Side-chain preferences of a minibinder against a putative Nocardia dehydrogenase

A proline in a short helical turn is the most distinctive residue of the site considered here, on a putative dehydrogenase from Nocardia. Beyond its rigid ring, the site continues through a loop and a helix to a strand. All structures and binding effects described here come from computational prediction, and none is an experimental result.

Target sequence: MRAQPTALEWVDWDGCAVDSELAMVRRLGRRLGYVVVSPPEESRLGPVELVRVLDVDAVIVPSPGHLHALTVDLLMHLVDVESV

Starting minibinder, 94 residues: SRAELEKAYERFEMTISTVLENKHAAGEPLGNLSENERRVVFGPLESFGLKPEAERFYRALAEKLERLGPGISSAALQATIIEDMEAFKERIFN

Here is the predicted structure of the unmutated complex.
């Protein structure tokens, strides 16, 4: 049984800053009280599917642009969505 | 209630930022919203009677961002959105 809430880290852009963006997301997640989980490395699932599969309580992104508007709408019905 | 409005505002803030960042990255006109985008962005505030205000805010913000040019950085875009959102938030919660 999970004792602490979990948050999915999500970065959708290809970019040279991915490592630093993930560090910021992880820092925010820890500050907010989440155990941060990553998408499985082999996964091709989108964030909505991953939220369900991983049973997380939140999604954290480096900025809102990492998600599409319809995806954000769906996610916010399921979990908290946080941005750095 | 205040709590319900605050939650609706949070949805508005996240979705409006997402739409603007998506369009900016794609090079699309910021003022062109699809029916689905309009529903997602403005829907949260509609039950509070704030849809006309939110639509006016969006139009003004999109026009301001377009005057800054398509070459502005993502950081400058975000800073502008955050600043204008704070002013809008103060207006609707006063």
């Amino acid at each position: 049984m999970r004792a602490q809430p979990t948050a999915l880290e999500w970065v959708d852009w290809d970019g040279c800053a991915v490592d630093s963006e993930l560090a910021m997301v992880r820092r925010l997640g820890r500050r907010l009280g989440y155990v941060v989980v990553s998408p499985p490395e082999e996964s091709r699932l989108g964030p909505v599917e991953l939220v369900r599969v991983l049973d997380v309580d939140a999604v954290i992104v480096p900025s809102p642009g990492h998600l599409h508007a319809l995806t954000v709408d769906l996610l916010m019905h399921l979990v908290d969505v946080e941005s750095v | 209630s205040r709590a319900e409005l605050e939650k609706a505002y949070e949805r508005f803030e996240m979705t409006i930022s997402t739409v603007l960042e998506n369009k900016h990255a794609a090079g699309e006109p910021l003022g062109n919203l699809s029916e689905n985008e309009r529903r997602v962005v403005f829907g949260p505030l509609e039950s509070f009677g704030l849809k006309p205000e939110a639509e006016r805010f969006y139009r003004a913000l999109a026009e301001k961002l377009e005057r800054l040019g398509p070459g502005i950085s993502s950081a400058a875009l975000q800073a502008t959105i955050i600043e204008d959102m704070e002013a809008f938030k103060e207006r609707i919660f006063n």

The binder meets the target mainly through its first helix, where Met14, Ser17, Thr18 and Glu21 gather around that proline, Pro64. Each variant is compared with the reference, meaning the best design so far, which is initially the starting sequence.

Trial 1 makes Met14Val, replacing a methionine that rests against target Pro64, Val72, Met76 and Val81. The variant is a poorer predicted binder and cannot be placed reliably on the target. Valine is probably too short to span this hydrophobic patch.

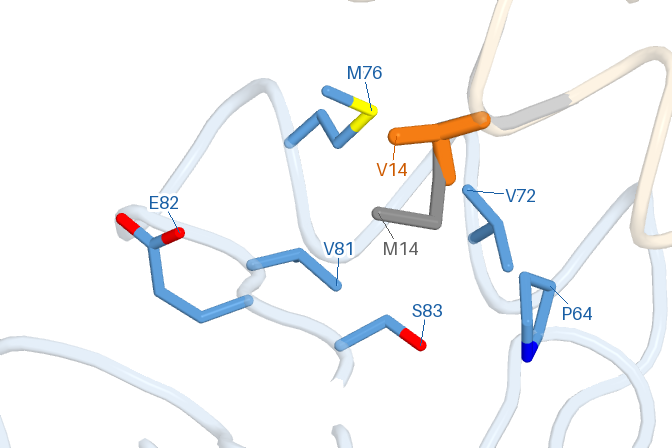
Met14Val overlaid on the reference pose, with the old side chain gray, the new one orange, and target residues including Pro64, Val72, Met76 and Val81 blue. Only one of the repeated predictions is pictured each time, with dashes for its possible hydrogen bonds; a bond that most other predictions lack is treated as absent in the text.

Trial 2 tests Thr18Ser. The threonine hydrogen-bonds to the backbone of target Pro64 and touches Pro64, His68, Ala69 and Val72. Serine gives a far better predicted binder, which becomes the reference. It lies against Pro64 and Ala69 and bonds to the backbone of target Leu67 and Ala69. Binder Thr15, Asn22 and Asn36 gain packing against target Val72, Gly65 and Leu70, respectively, although Asn22 loses its bond to Ala69. Removing a methyl group plausibly lets the helix settle closer.

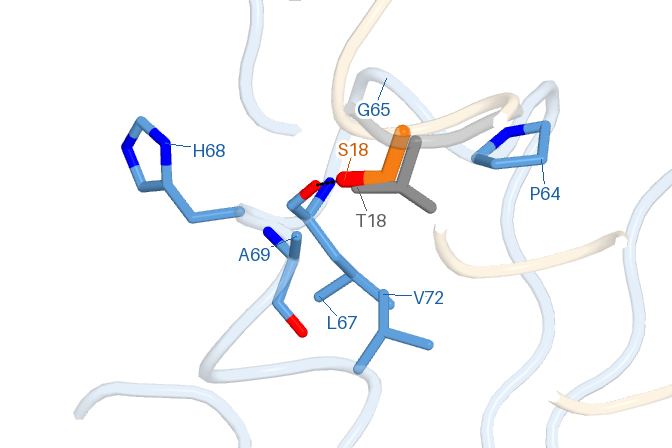
Thr18Ser with target Pro64, Leu67, His68, Ala69 and Val72.

In trial 3, Gln78Glu alters a residue of the binder's fourth helix that only grazes target Ser63. The result is a far poorer predicted binder with no dependable placement. The added charge may contribute, but so marginal a contact does not explain the loss.

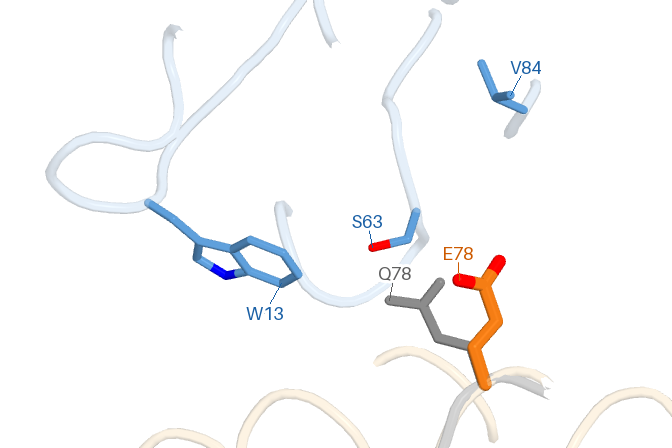
Gln78Glu overlaid on the reference pose, with target Trp13, Ser63 and Val84.

Trial 4 combines Arg11Tyr + Asn22Thr, both in the first helix. In the reference, Arg11 lies against target Met76 and His77, hydrogen-bonding to His77 and the Met76 backbone, while Asn22 bonds to the backbone of target Gly65 and Leu67. This pair makes a far poorer predicted binder, whose position on the target is uncertain. Disrupted hydrogen bonds are a likely cause, though either substitution could be responsible.

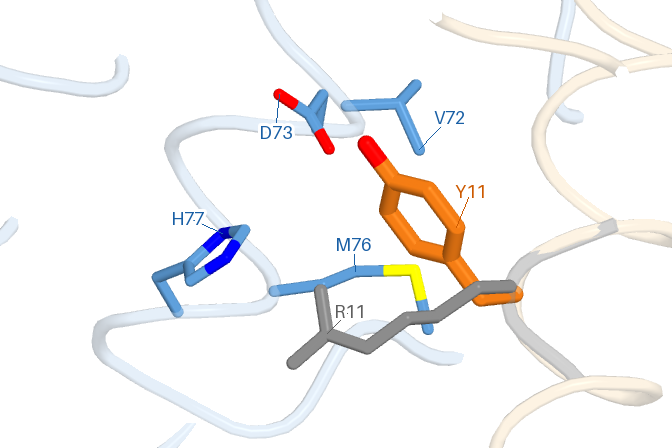
Arg11Tyr overlaid on the reference pose, with target Val72, Asp73, Met76 and His77.

Trial 5 introduces Met14Val + Glu21Leu. Met14 covers its hydrophobic patch and target Ser83, and Glu21 hydrogen-bonds to target Ser63 and the Gly65 backbone. The variant is a much poorer predicted binder. Val14 reaches only target Val72 and Met76, Leu21 touches Pro64 and Gly65 without hydrogen bonds, and binder Arg11 loses its bond to target His77. Reduced packing and lost polar contacts may both contribute.

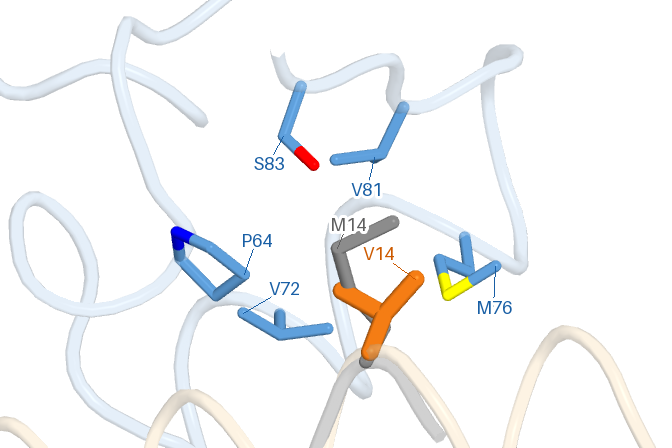
Met14Val with target Pro64, Val72, Met76, Val81 and Ser83.

Trial 6, Ser18Leu, replaces the serine lying against target Pro64 and Ala69. A far poorer predicted binder results, with no trustworthy model of the complex. Leucine probably needs more room than is available so near the target backbone.

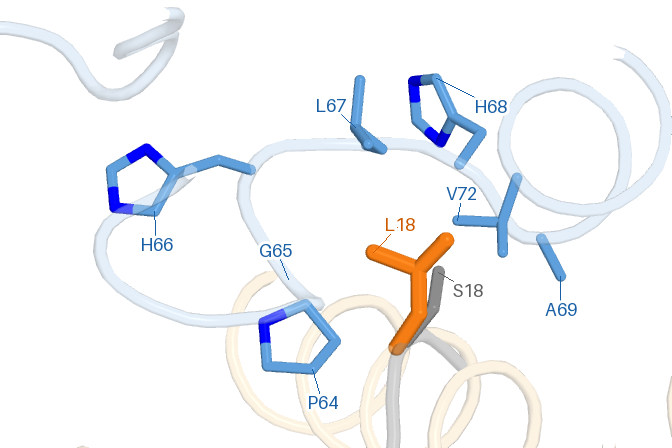
Ser18Leu overlaid on the reference pose, with target Pro64 through Ala69 and Val72.

In trial 7, Glu21Asp shortens the binder side chain that bonds to target Ser63 and the Gly65 backbone, while keeping its charge. The variant is a far poorer predicted binder. Asp21 still touches Gly65 but makes neither hydrogen bond, and a new salt bridge from binder Arg11 to target Asp73 does not compensate. The carboxylate apparently needs the full reach of glutamate.

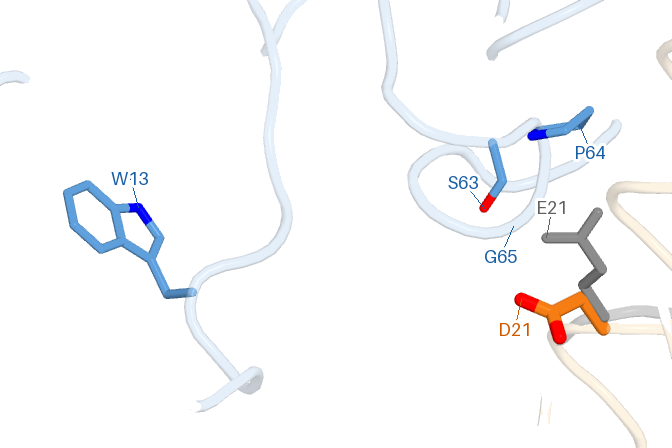
Glu21Asp with target Trp13, Ser63, Pro64 and Gly65.

Trial 8 pairs Glu10Lys + Ile82Arg. Glu10, in the binder's first helix, just brushes target Met76, and Ile82, in the fourth, has no consistent target contact. Together the substitutions give a better predicted binder, and both join Ser18 in the reference. Lys10 lies along Met76, bonds to the backbone of target Val81 and forms a salt bridge with target Glu82. Binder Arg82 bonds to the backbone of target Val84. Elsewhere, binder Arg11 gains a salt bridge to target Asp73, while Met14 loses contact with target Val72. Long, positive side chains seem to suit this strand, with its acidic residue and available backbone, but neither substitution can be credited separately.

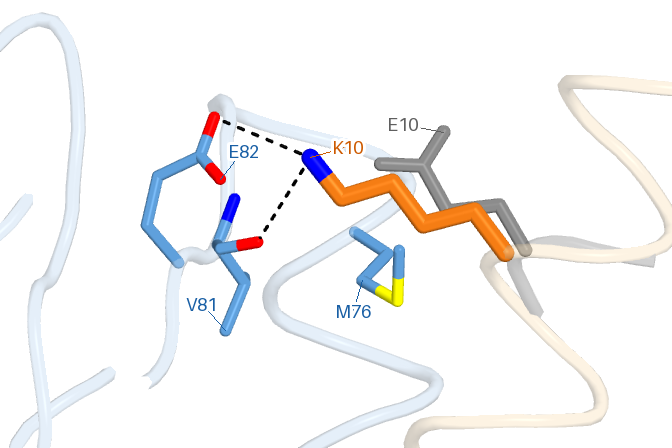
Glu10Lys with target Met76, Val81 and Glu82.

Trial 9 applies Gln78Glu to the new reference, where the glutamine still only skims target Ser63. This time the variant is a comparable predicted binder, and glutamate makes equally faint contact. The contrast with trial 3 suggests that tolerance depends on the rest of the design, perhaps on the added contacts with the target strand.

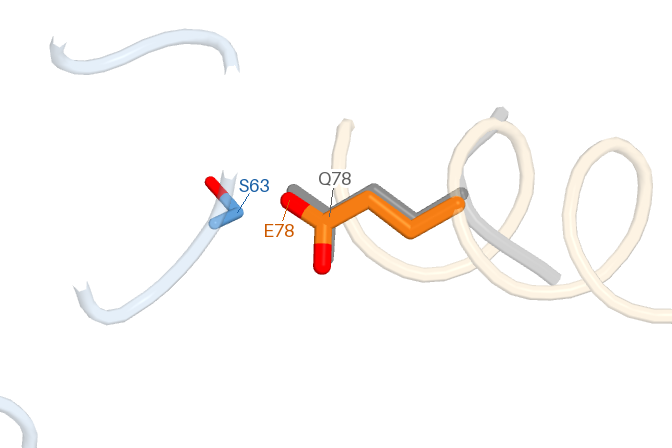
Gln78Glu with target Ser63.

Trial 10 tests Arg11Met + Ser18Ala. Arg11 bonds to target Asp73, Met76 and His77, and Ser18 to the backbone of target Leu67 and Ala69. Predicted binding is about the same, and the reference is retained. Met11 keeps the packing against Met76, and Ala18 that against Pro64 and Ala69, but their polar contacts disappear. Binder Val19 now touches Ala69, while Asn22 stops packing against target Gly65. Small size may matter more than a hydroxyl at binder position 18, although the two substitutions could offset each other.

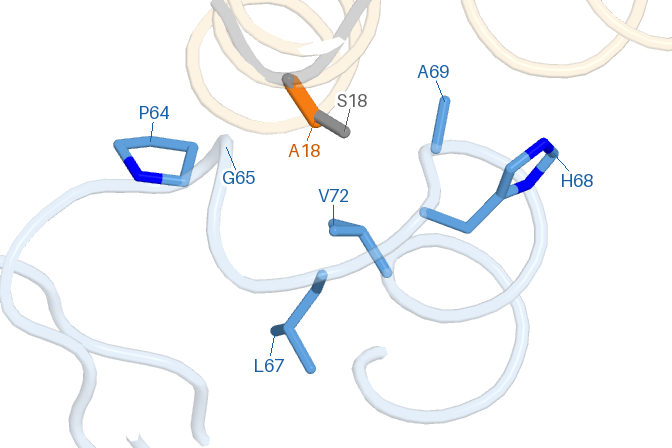
Ser18Ala with target Pro64, Leu67, His68 and Ala69.

In trial 11, Ser18Tyr exchanges the serine beside target Pro64 and Ala69 for an aromatic residue. The variant is a much poorer predicted binder and finds no reliable orientation. Tyrosine retains a hydroxyl, but its ring presumably cannot fit the same space.

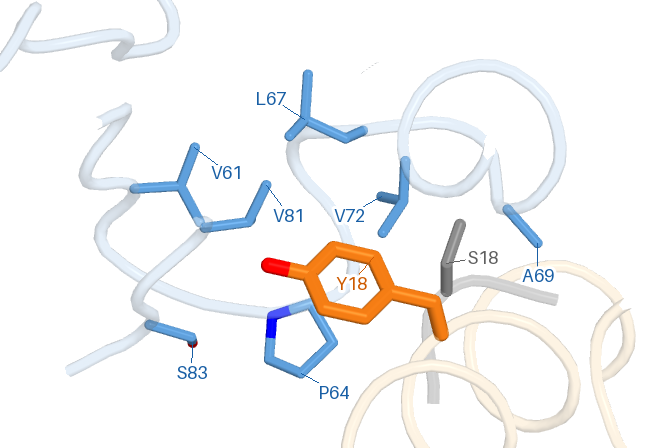
Ser18Tyr with target Val61, Pro64, Leu67, Ala69, Val72, Val81 and Ser83.

Trial 12 makes Lys10Arg + Met14Arg. Lys10 engages target Met76, Val81 and Glu82, while Met14 touches target Pro64, Met76, Val81 and Ser83. The outcome is a far poorer predicted binder whose docking is unresolved. Burying a charge in the largely hydrophobic patch under binder position 14 is a plausible cause, though an effect of Lys10Arg cannot be excluded.

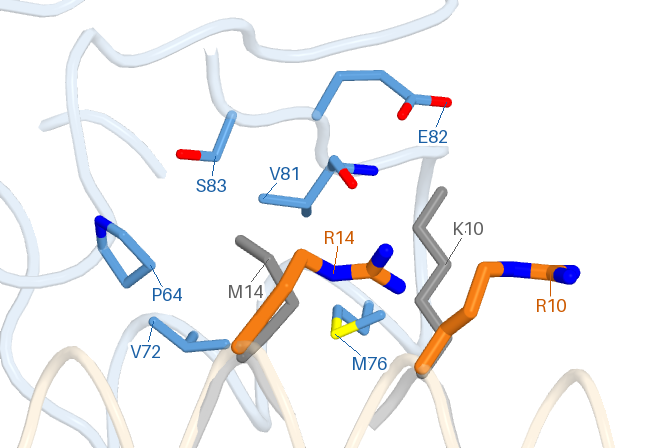
Lys10Arg + Met14Arg overlaid on the reference pose, with target Pro64, Met76, Val81 and Glu82.

Trial 13, Val40His, concerns the binder's second helix, where valine touches target Ala69, Leu70 and Asp73. Histidine makes a poorer predicted binder. It keeps the same partners, but binder Thr15, Ser18 and Asn36 lose their packing against target Val72, Ala69 and Leu70, respectively. The larger ring may wedge the neighbouring surfaces apart.

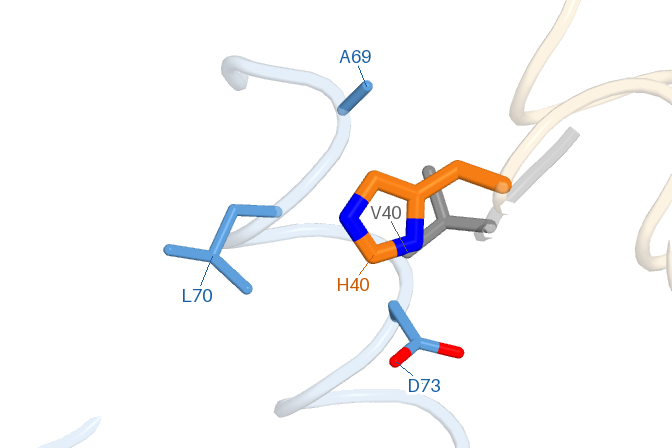
Val40His with target Ala69, Leu70 and Asp73.

In trial 14, Lys51Arg changes a residue of the binder's third helix that has no persistent target contact. The variant is a similar predicted binder and is not carried forward. Arginine also makes no lasting contact and preserves the charge, which probably accounts for the neutral result.

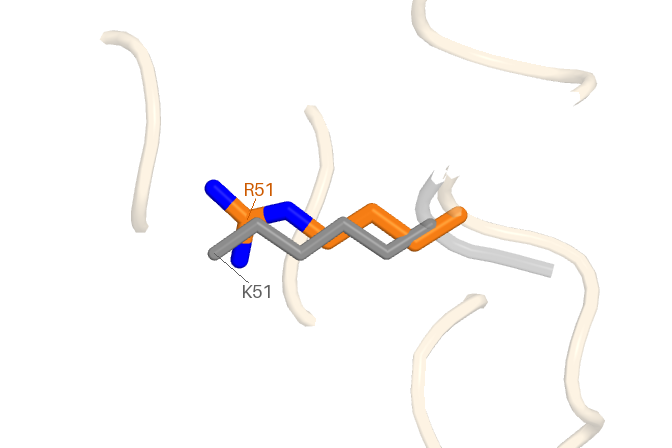
Lys51Arg, with no target residue near enough to be drawn.

Trial 15 tests Ser18Val, replacing the serine that bonds to the backbone of target Leu67 and Ala69. This variant is a far poorer predicted binder. Valine touches target Pro64, Leu67, His68 and Val72 but makes neither bond. Binder Lys10 loses its Met76 packing and Val81 bond, and Arg11 its salt bridge. New contacts from binder Met14, Asn22 and Gln78 to target Glu82, Ala69 and Pro64, respectively, do not make up the difference. Like threonine, valine branches close to the backbone and probably shifts the seating of the helix.

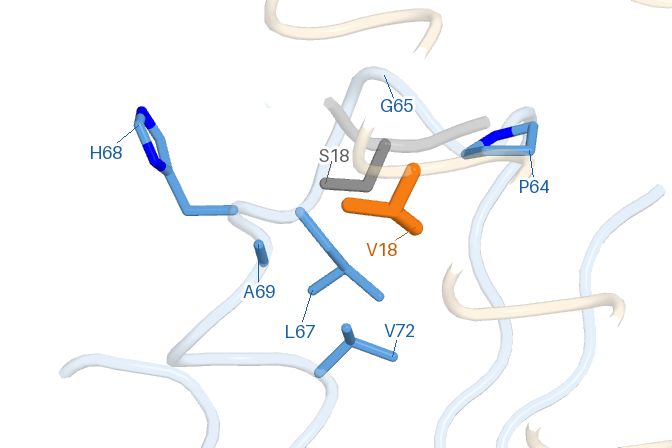
Ser18Val with target Pro64, Leu67, His68, Ala69 and Val72.

Trial 16 makes Asn36Val in the binder's second helix, where asparagine leans on target Leu70. The variant is about as good a predicted binder as the reference, which stays. Valine has no regular target contact, suggesting that the Leu70 contact at this position contributes little.

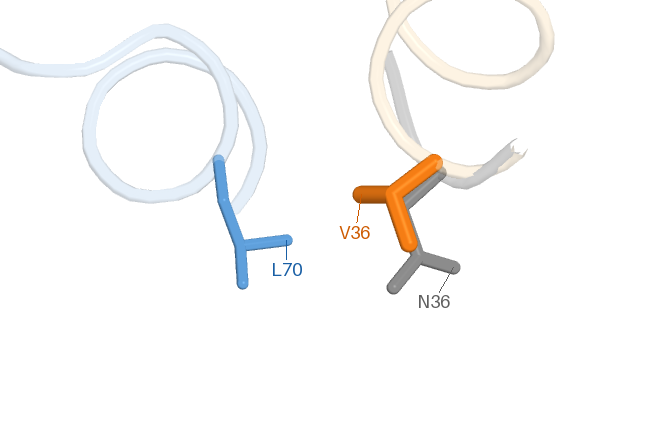
Asn36Val with target Leu70.

The best design overall is that of trial 8, carrying Glu10Lys + Thr18Ser + Ile82Arg. It is a far better predicted binder than the start, and its interface is modelled with confidence.

Final sequence: SRAELEKAYKRFEMTISSVLENKHAAGEPLGNLSENERRVVFGPLESFGLKPEAERFYRALAEKLERLGPGISSAALQATIREDMEAFKERIFN

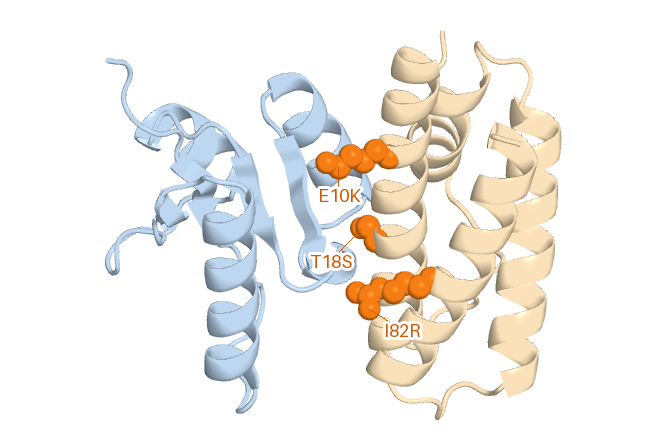
The final complex, with the target pale blue, the binder pale orange, and the side chains from Glu10Lys + Thr18Ser + Ile82Arg as orange spheres.

The predictions favor an interface carried by the binder's first helix, fitted closely around target Pro64. Binder position 18 needs a very small side chain: serine, or perhaps alanine, which is tested only alongside Met11. On either side, the preferred residues are a long hydrophobic Met14 and a Glu21 that reaches target Ser63 and Gly65, with binder Asn22 bonding to the adjacent target backbone. Binder Lys10 and Arg82 are favored as a pair along the target strand, while a long, flexible residue at 11 and a compact Val40 suit the target helix. The changes to avoid in the binder are branching or bulk at 18, shortening at 14 or 21, histidine at 40 and, less certainly, a charge at 14 or a nonpolar residue at 21.